Researcher: The target is octanoyltransferase from Buchnera aphidicola: MNIIIRNLGICNWLGIEEKMIKFTKNRSFNTSDELWCLEHYPVFTYGVLEKKKYAPFIHKIPVFKSNRGGKITFHGPGQLIIYLLIDLRRKKIKFYELVNRIEILIIHILKILKISSYTKKKHPGIYVKKKKICSLGFRIINGCSLHGISLNVNMDLKPFNFISPCGNKKIKMTQIKNFKKNITIKNVQEIFIKNFYILFNY

The starting binder is a nanobody: QVQLVESGGGLVQAGGSLRLSCVVSGSISSDSLMGWYRQAPGKQRELVAAIFSGGIPTYVDSVKGRFTISKDNAKKTVYLQMNSLKPEDTADYFCNLLTKYGGARDVWGQGTQVTVSS

The predicted pose of the binder on its target:
Amino acid sequence: MNIIIRNLGICNWLGIEEKMIKFTKNRSFNTSDELWCLEHYPVFTYGVLEKKKYAPFIHKIPVFKSNRGGKITFHGPGQLIIYLLIDLRRKKIKFYELVNRIEILIIHILKILKISSYTKKKHPGIYVKKKKICSLGFRIINGCSLHGISLNVNMDLKPFNFISPCGNKKIKMTQIKNFKKNITIKNVQEIFIKNFYILFNY
Amino acid sequence: QVQLVESGGGLVQAGGSLRLSCVVSGSISSDSLMGWYRQAPGKQRELVAAIFSGGIPTYVDSVKGRFTISKDNAKKTVYLQMNSLKPEDTADYFCNLLTKYGGARDVWGQGTQVTVSS
Repeated sequence: MNIIIRNLGICNWLGIEEKMIKFTKNRSFNTSDELWCLEHYPVFTYGVLEKKKYAPFIHKIPVFKSNRGGKITFHGPGQLIIYLLIDLRRKKIKFYELVNRIEILIIHILKILKISSYTKKKHPGIYVKKKKICSLGFRIINGCSLHGISLNVNMDLKPFNFISPCGNKKIKMTQIKNFKKNITIKNVQEIFIKNFYILFNY
Repeated sequence: QVQLVESGGGLVQAGGSLRLSCVVSGSISSDSLMGWYRQAPGKQRELVAAIFSGGIPTYVDSVKGRFTISKDNAKKTVYLQMNSLKPEDTADYFCNLLTKYGGARDVWGQGTQVTVSS
């Protein structure tokens, strides 16, 4: 029914993933859904679809395996992370509907910021002028979601050049700051949360 | 190319009802959001209600319990049933289609005026 919004600041990735998994495994039908809003210190993570093995560091940035969907990505300050801890059975929605609603939500909030965006069937994520601005990666445990989205706001994009998630093809990244000066994580988070309440019926 | 045409606006007394219609020409994607927005004089256009392609409605707090959004796929029409109307509901009402594929199609109708007298 209600959802709890947690503002966690800048966090180490490893501790947050452990807390997310514990929350998801220990919740009951009566446990409120939660959104965790945060940033991470610089880190590469790779999900369950990644076939490559990685060294523990890439250019002095630590690399961790995650139980989320998807392949390798980068997180760092200036990237808005929203983890969605939702009981999908209680909401009576399927996983594909969660993903669709989140994609539409992200496109909607970018429109509010006057940034035209879209998705691609073969290359997951939200795109602006052929560059990726938001990555999505979820996991479902016992009908409950965890992990979520990473939206590029005002970050250092250079570490993305150290990885190639689609074999030899490089996906180019962009961020909101390239289209909207003086944008902050707080501004984008406020717009996201407001519209999340509406589009998810909270 | 997709076009949206609204109808059903008019003058009504407070407590009354109106039903707005939005007829869509062209194809509606199964992965889209259709919605009603309103714009009062001197104010910004704001979302009122929206409906996902799967038929799931959403509403802003100010209209919950009074307004109902629905659609008829056979007629390619989206409706807004407005009950218990208040003077604060006076605005131009616009239909919108937002799609997620292929160039971010954000399509608007011309609008229909709703005036609620006290």

Where do they meet?

Modeller: On a mostly helical face of the target, where hydrophobic I104, I107, I198 and L199 lie among charged R101, E103 and K111, beside a loop carrying S117, Y118 and T119. Numbering is sequential along each chain, with no antibody scheme. All structures and effects here are computed predictions, and none is measured in a lab.

Researcher: What happens with F52R in the binder's CDR2 and D106F in its CDR3?

Modeller: That mutant is predicted to diminish binding sharply. F52 originally rests against the target's R101, I104 and L199, while D106 forms a salt bridge with target K111. The mutant has no reliable placement. Putting a positive charge beside R101 and removing the partner of K111 could both hurt, but their effects can't be separated.

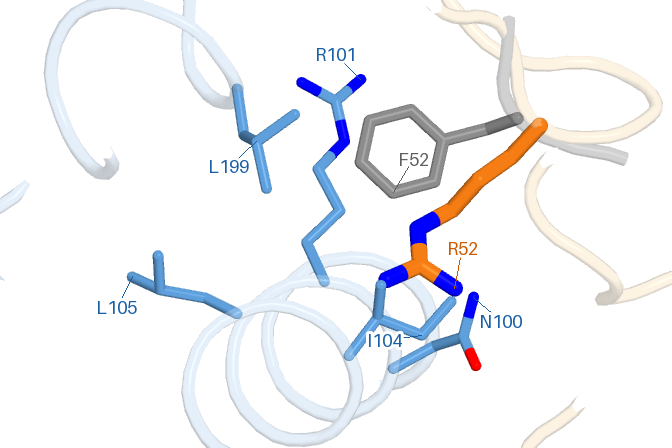
F52R is overlaid on the earlier pose, with the old side chain gray, the new one orange, and target residues including R101, I104 and L199 blue. Dashes in these pictures mark polar contacts in a single prediction; the description keeps to bonds found in a majority of the models.

Researcher: And L98D with G103T, both in CDR3?

Modeller: Predicted binding falls steeply, and no dependable pose emerges. In the starting design, L98 lies against target I107 and H108, whereas G103 only grazes target S116 and Y118. Burying aspartate beside an isoleucine is probably costly, though threonine may also restrict the loop.

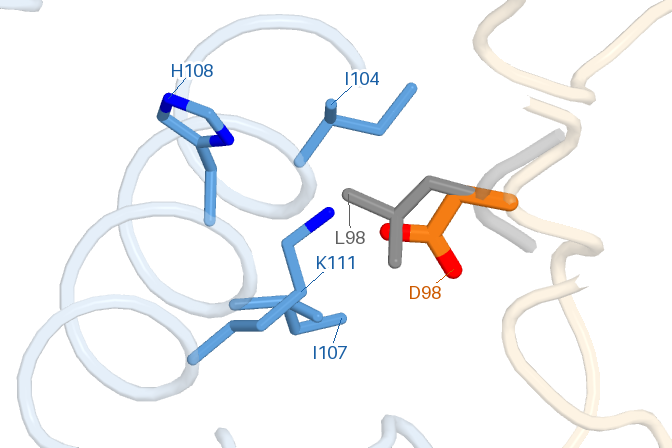
L98D is superimposed on the earlier pose beside target I104, I107, H108 and K111.

Researcher: What does K100I in CDR3 do alone?

Modeller: It is predicted to diminish binding greatly. The lysine hydrogen-bonds to target N100, makes a salt bridge with E103, and pairs backbone to backbone with T119. With isoleucine, the binder can't be placed confidently. The charged tip seems to anchor the loop, and a hydrocarbon cannot replace its bonds.

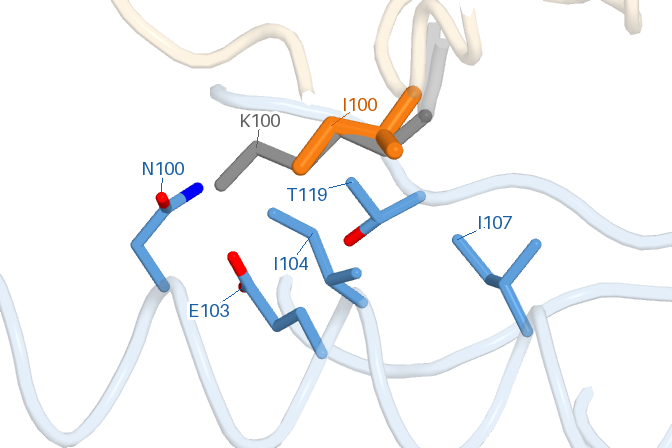
K100I is shown with target N100, E103, I104, I107 and T119.

Researcher: How about F52L and Y59P in CDR2?

Modeller: Together they greatly diminish predicted binding. Leucine keeps target R101 and I104 but misses L199, and proline retains only a faint touch on target N201. Binder P57 loses its backbone hydrogen bond to N201, although binder L47 gains contact with target I198. The smaller leucine, the backbone constraint of proline, or both may be responsible.

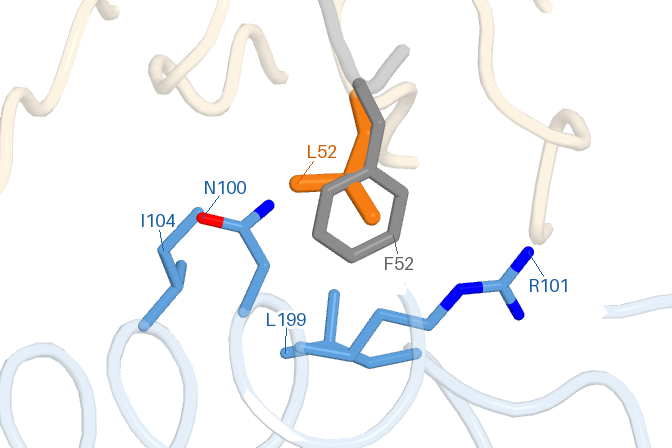
F52L appears among target N100, R101, I104 and L199.

Researcher: What about T58G, also in CDR2?

Modeller: This swap is predicted to boost binding, and the mutant becomes the best design so far. Threonine sits against target I198, L199 and N201, while glycine only brushes I198, and the backbone bond from binder P57 to N201 disappears. Lost contacts don't explain a gain. Perhaps removing a branched side chain lets the loop settle more comfortably.

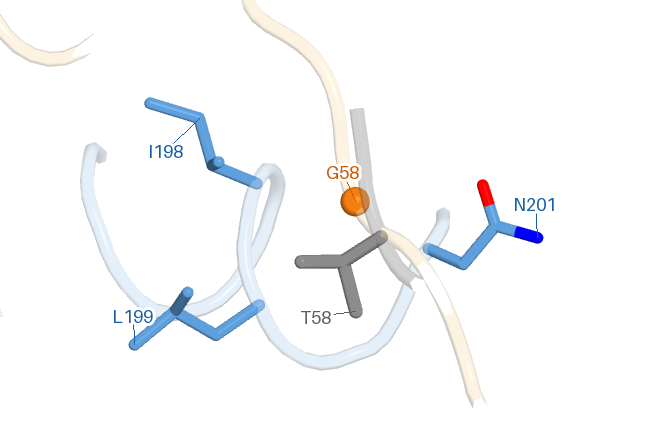
T58G is drawn beside target I198, L199 and N201.

Researcher: With G58 carried forward, what does F52L do by itself?

Modeller: It diminishes predicted binding. Leucine again reaches target R101 and I104 but not L199. Elsewhere, binder V60 gains contact with target I198, and binder K100 loses a hydrogen bond to target T119. I infer that this position needs the breadth of the ring as well as its hydrophobicity.

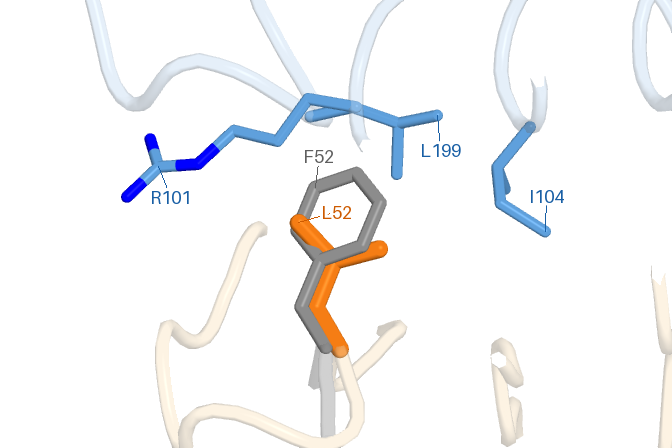
F52L is seen against target R101, I104 and L199.

Researcher: Suppose L33Q in CDR1 comes with G103R in CDR3?

Modeller: Binding is expected to diminish severely, and the pose becomes uncertain. L33 normally covers target I104 and L199, while G103 has no steady partner. A polar amide seems a poor match for that hydrophobic patch, but a bulky arginine could also disturb CDR3.

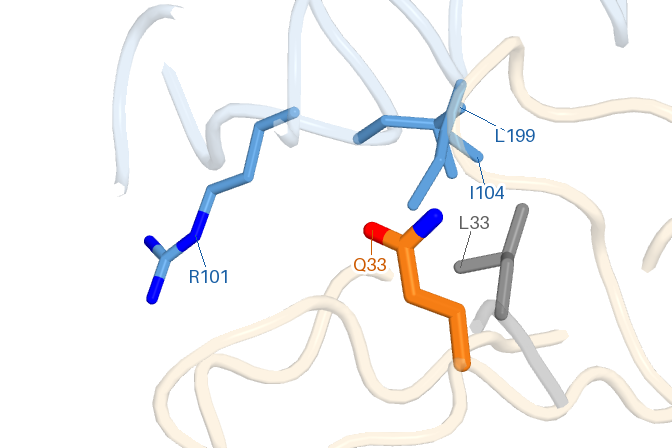
L33Q is laid onto the earlier pose near target R101, I104 and L199.

Researcher: How do I56N and G58V fare together in CDR2?

Modeller: The pair is predicted to diminish binding. Isoleucine's packing against target R101 gives way to asparagine's light touches on E97 and R101. Valine meets target I198, L199 and N201, and binder P57 regains its bond to N201. Meanwhile, binder L33 loses target L199, and binder N96 loses a hydrogen bond to target K111. Filling position 58 may shift the binder, though this pair alone can't establish that.

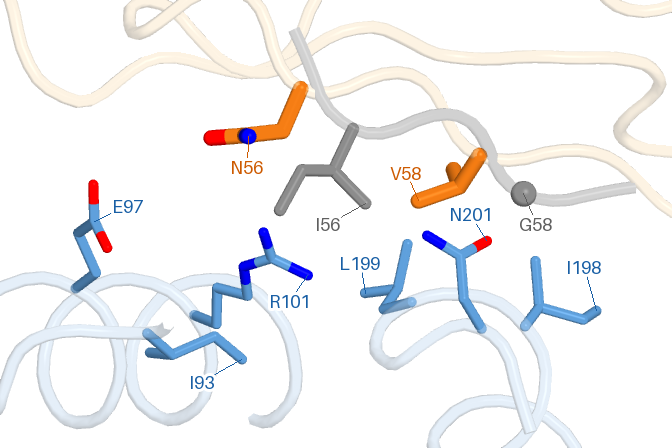
G58V and I56N are shown with target E97, R101, I198, L199 and N201.

Researcher: What of F52D in CDR2 plus L98R in CDR3?

Modeller: A large loss of binding is predicted, with no trustworthy pose. Charges replace both the ring lying on target R101, I104 and L199 and the leucine lying on target I107 and H108. Either swap could impose the cost of stripping water from a charged group.

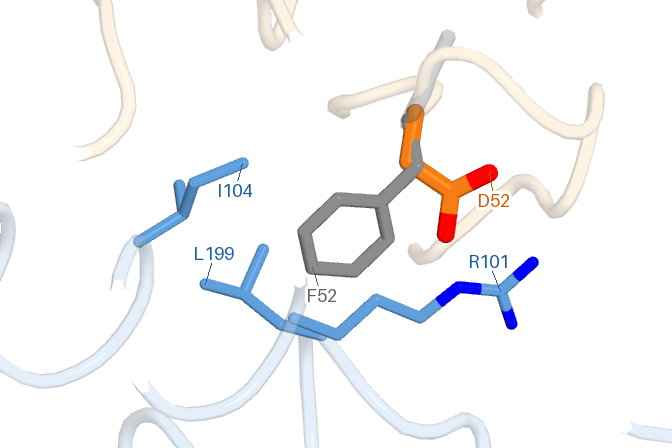
F52D is overlaid on the earlier pose with target R101, I104 and L199.

Researcher: And I56N alone, keeping G58?

Modeller: That boosts predicted binding and gives the new best design so far. Asparagine still nestles against target R101 and adds a hydrogen bond to it, plausibly because an amide oxygen suits arginine's donors. This also points to G58V as the liability in the earlier pair, consistent with glycine outperforming the similarly branched threonine.

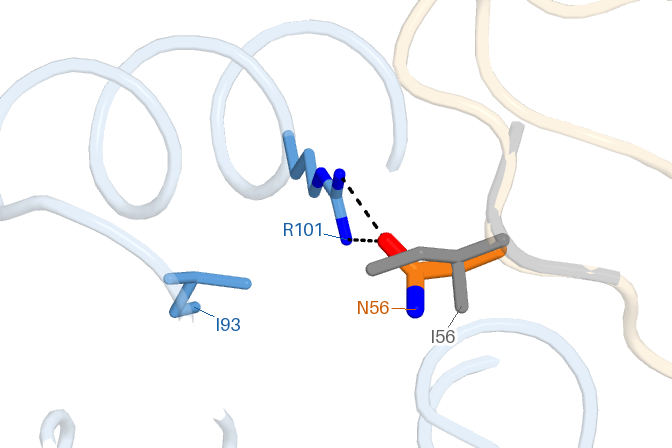
I56N is pictured next to target I93 and R101.

Researcher: From there, what do G58I in CDR2 and K100S in CDR3 do?

Modeller: They are predicted to diminish binding drastically, leaving no credible placement. Serine is uncharged and probably too short to reproduce lysine's links to target N100 and E103 or its packing on I104. Isoleucine also returns a branched side chain where glycine just skims target I198. Both echo earlier losses, but neither is isolated.

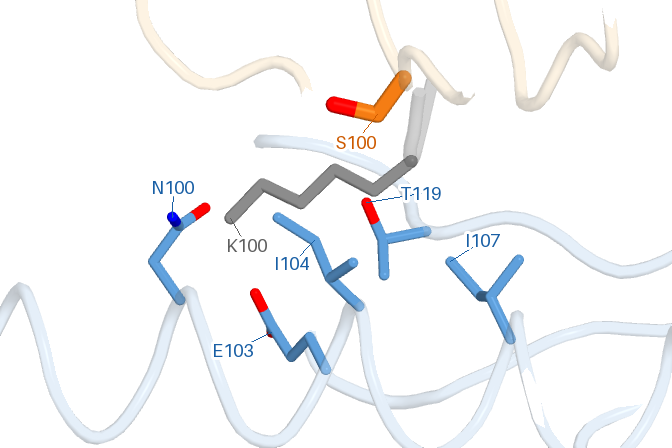
K100S is superimposed on the earlier pose among target N100, E103, I104, I107 and T119.

Researcher: How does N56F in CDR2 do alongside Y101G in CDR3?

Modeller: The predictions show a boost in binding, so both swaps join the best design so far. Phenylalanine gives up the hydrogen bond to target R101 but stays against it. Glycine drops tyrosine's contact with target K121 and only grazes Y118, while binder K100 loses a hydrogen bond to target T119. An aromatic face can pair well with arginine, and glycine may relax CDR3, but neither swap can take the credit alone.

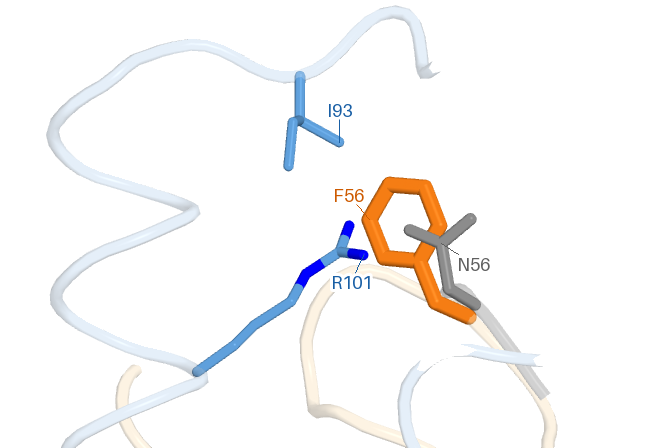
N56F is displayed with target I93 and R101.

Researcher: What does F52E in CDR2 do on that background?

Modeller: Modelled binding diminishes sharply. Glutamate forms a salt bridge with target R101 but gives up the ring's packing on R101, I104 and L199. Binder F56 picks up target N201 and binder L98 picks up I104, while binder D31 loses target N100. A charge pair apparently can't make up for uncovering the hydrophobic patch.

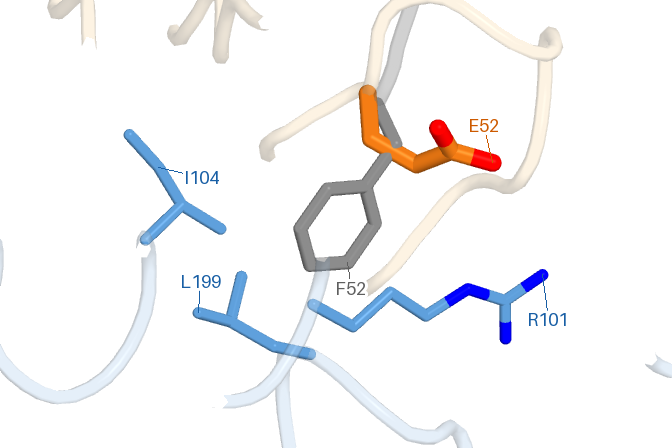
F52E is shown facing target R101, I104 and L199.

Researcher: And R105Y in CDR3?

Modeller: It is predicted to diminish binding. Arginine lies against target Y118, whereas tyrosine finds no lasting contact. A rigid ring may be less able than a flexible chain to reach this target loop.

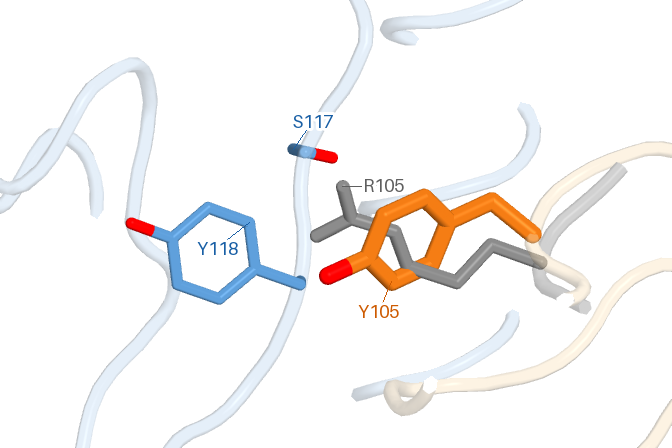
R105Y appears beside target S117 and Y118.

Researcher: What about N96A, at the base of CDR3?

Modeller: Expected binding drops steeply. Alanine cannot keep asparagine's hydrogen bond to target K111. Binder F52, L98 and R105 also lose target L199, I107 and Y118, respectively. New contacts, from binder Y37, K64 and K100 to target H108, Y202 and N100 in turn, don't compensate. The spread of changes suggests that N96 helps position the whole interface.

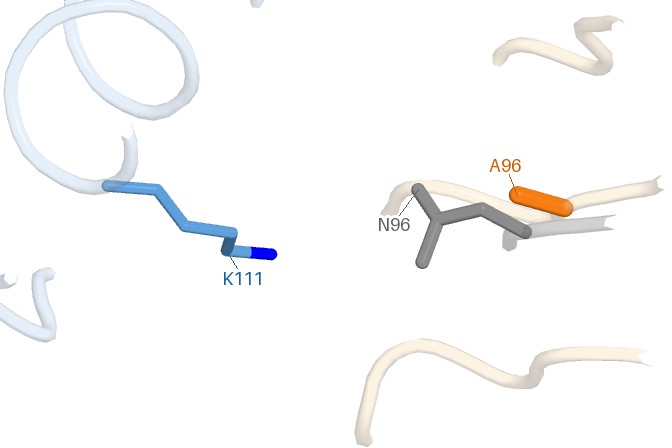
N96A is drawn with target K111.

Researcher: How does R105Q in CDR3 compare?

Modeller: Predicted binding is essentially unchanged, so the best design so far keeps arginine. Glutamine trades the contact with target Y118 for a hydrogen bond to the backbone of S117. Taken with the tyrosine result, this suggests that reaching the loop matters more than carrying a positive charge.

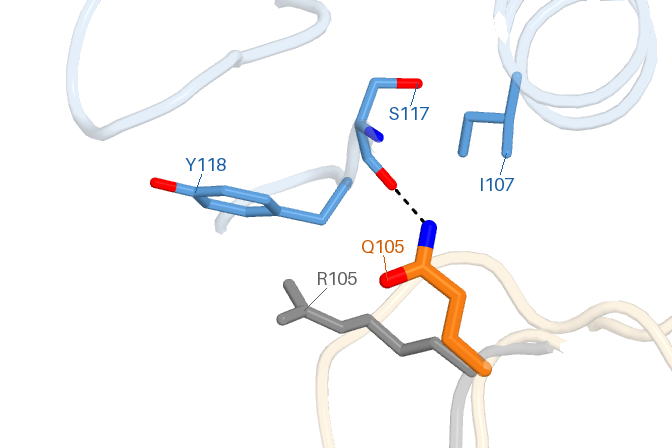
R105Q is seen near target I107, S117 and Y118.

Researcher: And Y59Q in CDR2 with D106T in CDR3?

Modeller: This mutant is predicted to diminish binding greatly. Position 59 only skims target I198 either way, but threonine loses aspartate's salt bridge to target K111 and hardly reaches it. Binder K100 and R105 also lose target I107 and Y118, respectively. The missing charge pair is a plausible cause, although Y59Q may contribute.

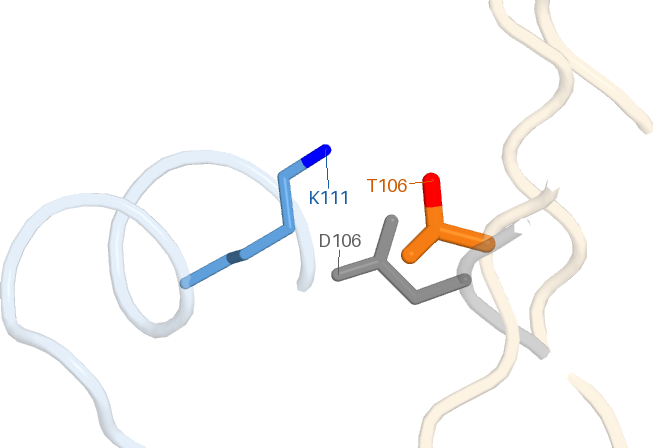
D106T is pictured alongside target K111.

Researcher: Which design is best overall?

Modeller: The one carrying I56F, T58G and Y101G relative to the start. It is predicted to bind far better than the starting nanobody, with a confidently modelled interface. Its sequence is: QVQLVESGGGLVQAGGSLRLSCVVSGSISSDSLMGWYRQAPGKQRELVAAIFSGGFPGYVDSVKGRFTISKDNAKKTVYLQMNSLKPEDTADYFCNLLTKGGGARDVWGQGTQVTVSS

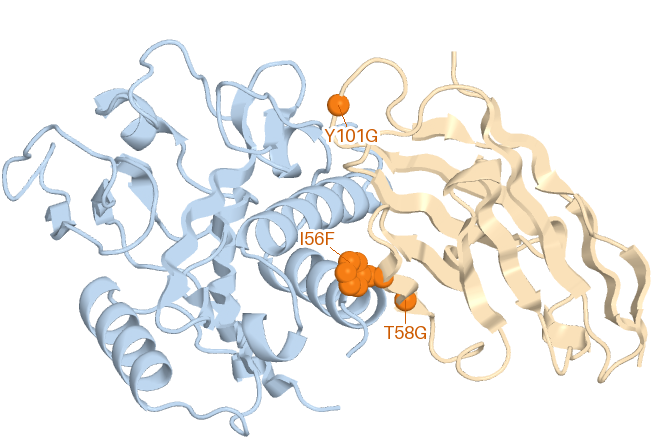
The whole final complex shows the target in pale blue and the binder in pale orange, with I56F, T58G and Y101G marked as orange spheres.

Researcher: So what does this target want from a binder?

Modeller: The predictions favor a hydrophobic center held in place by polar anchors. Binder F52 and L33 cover target I104 and L199, binder L98 meets target I107 and H108, and framework L47 and V60 lie against target I198. Around them, binder K100 engages target N100, E103 and T119, while binder N96 and D106 hold target K111. Single swaps support keeping the ring at 52, the lysine at 100 and the amide at 96. The case for L33, L98 and D106 rests on contacts and paired swaps.

Elsewhere on the binder, the predictions favor glycine at 58, a flexible polar side chain such as arginine or glutamine at 105, and a partner for target R101 at 56, either asparagine or, in company with Y101G, phenylalanine. They disfavor charges in the hydrophobic center, a smaller side chain at 52, branched residues at 58, tyrosine at 105, and removing the partners of target E103 and K111.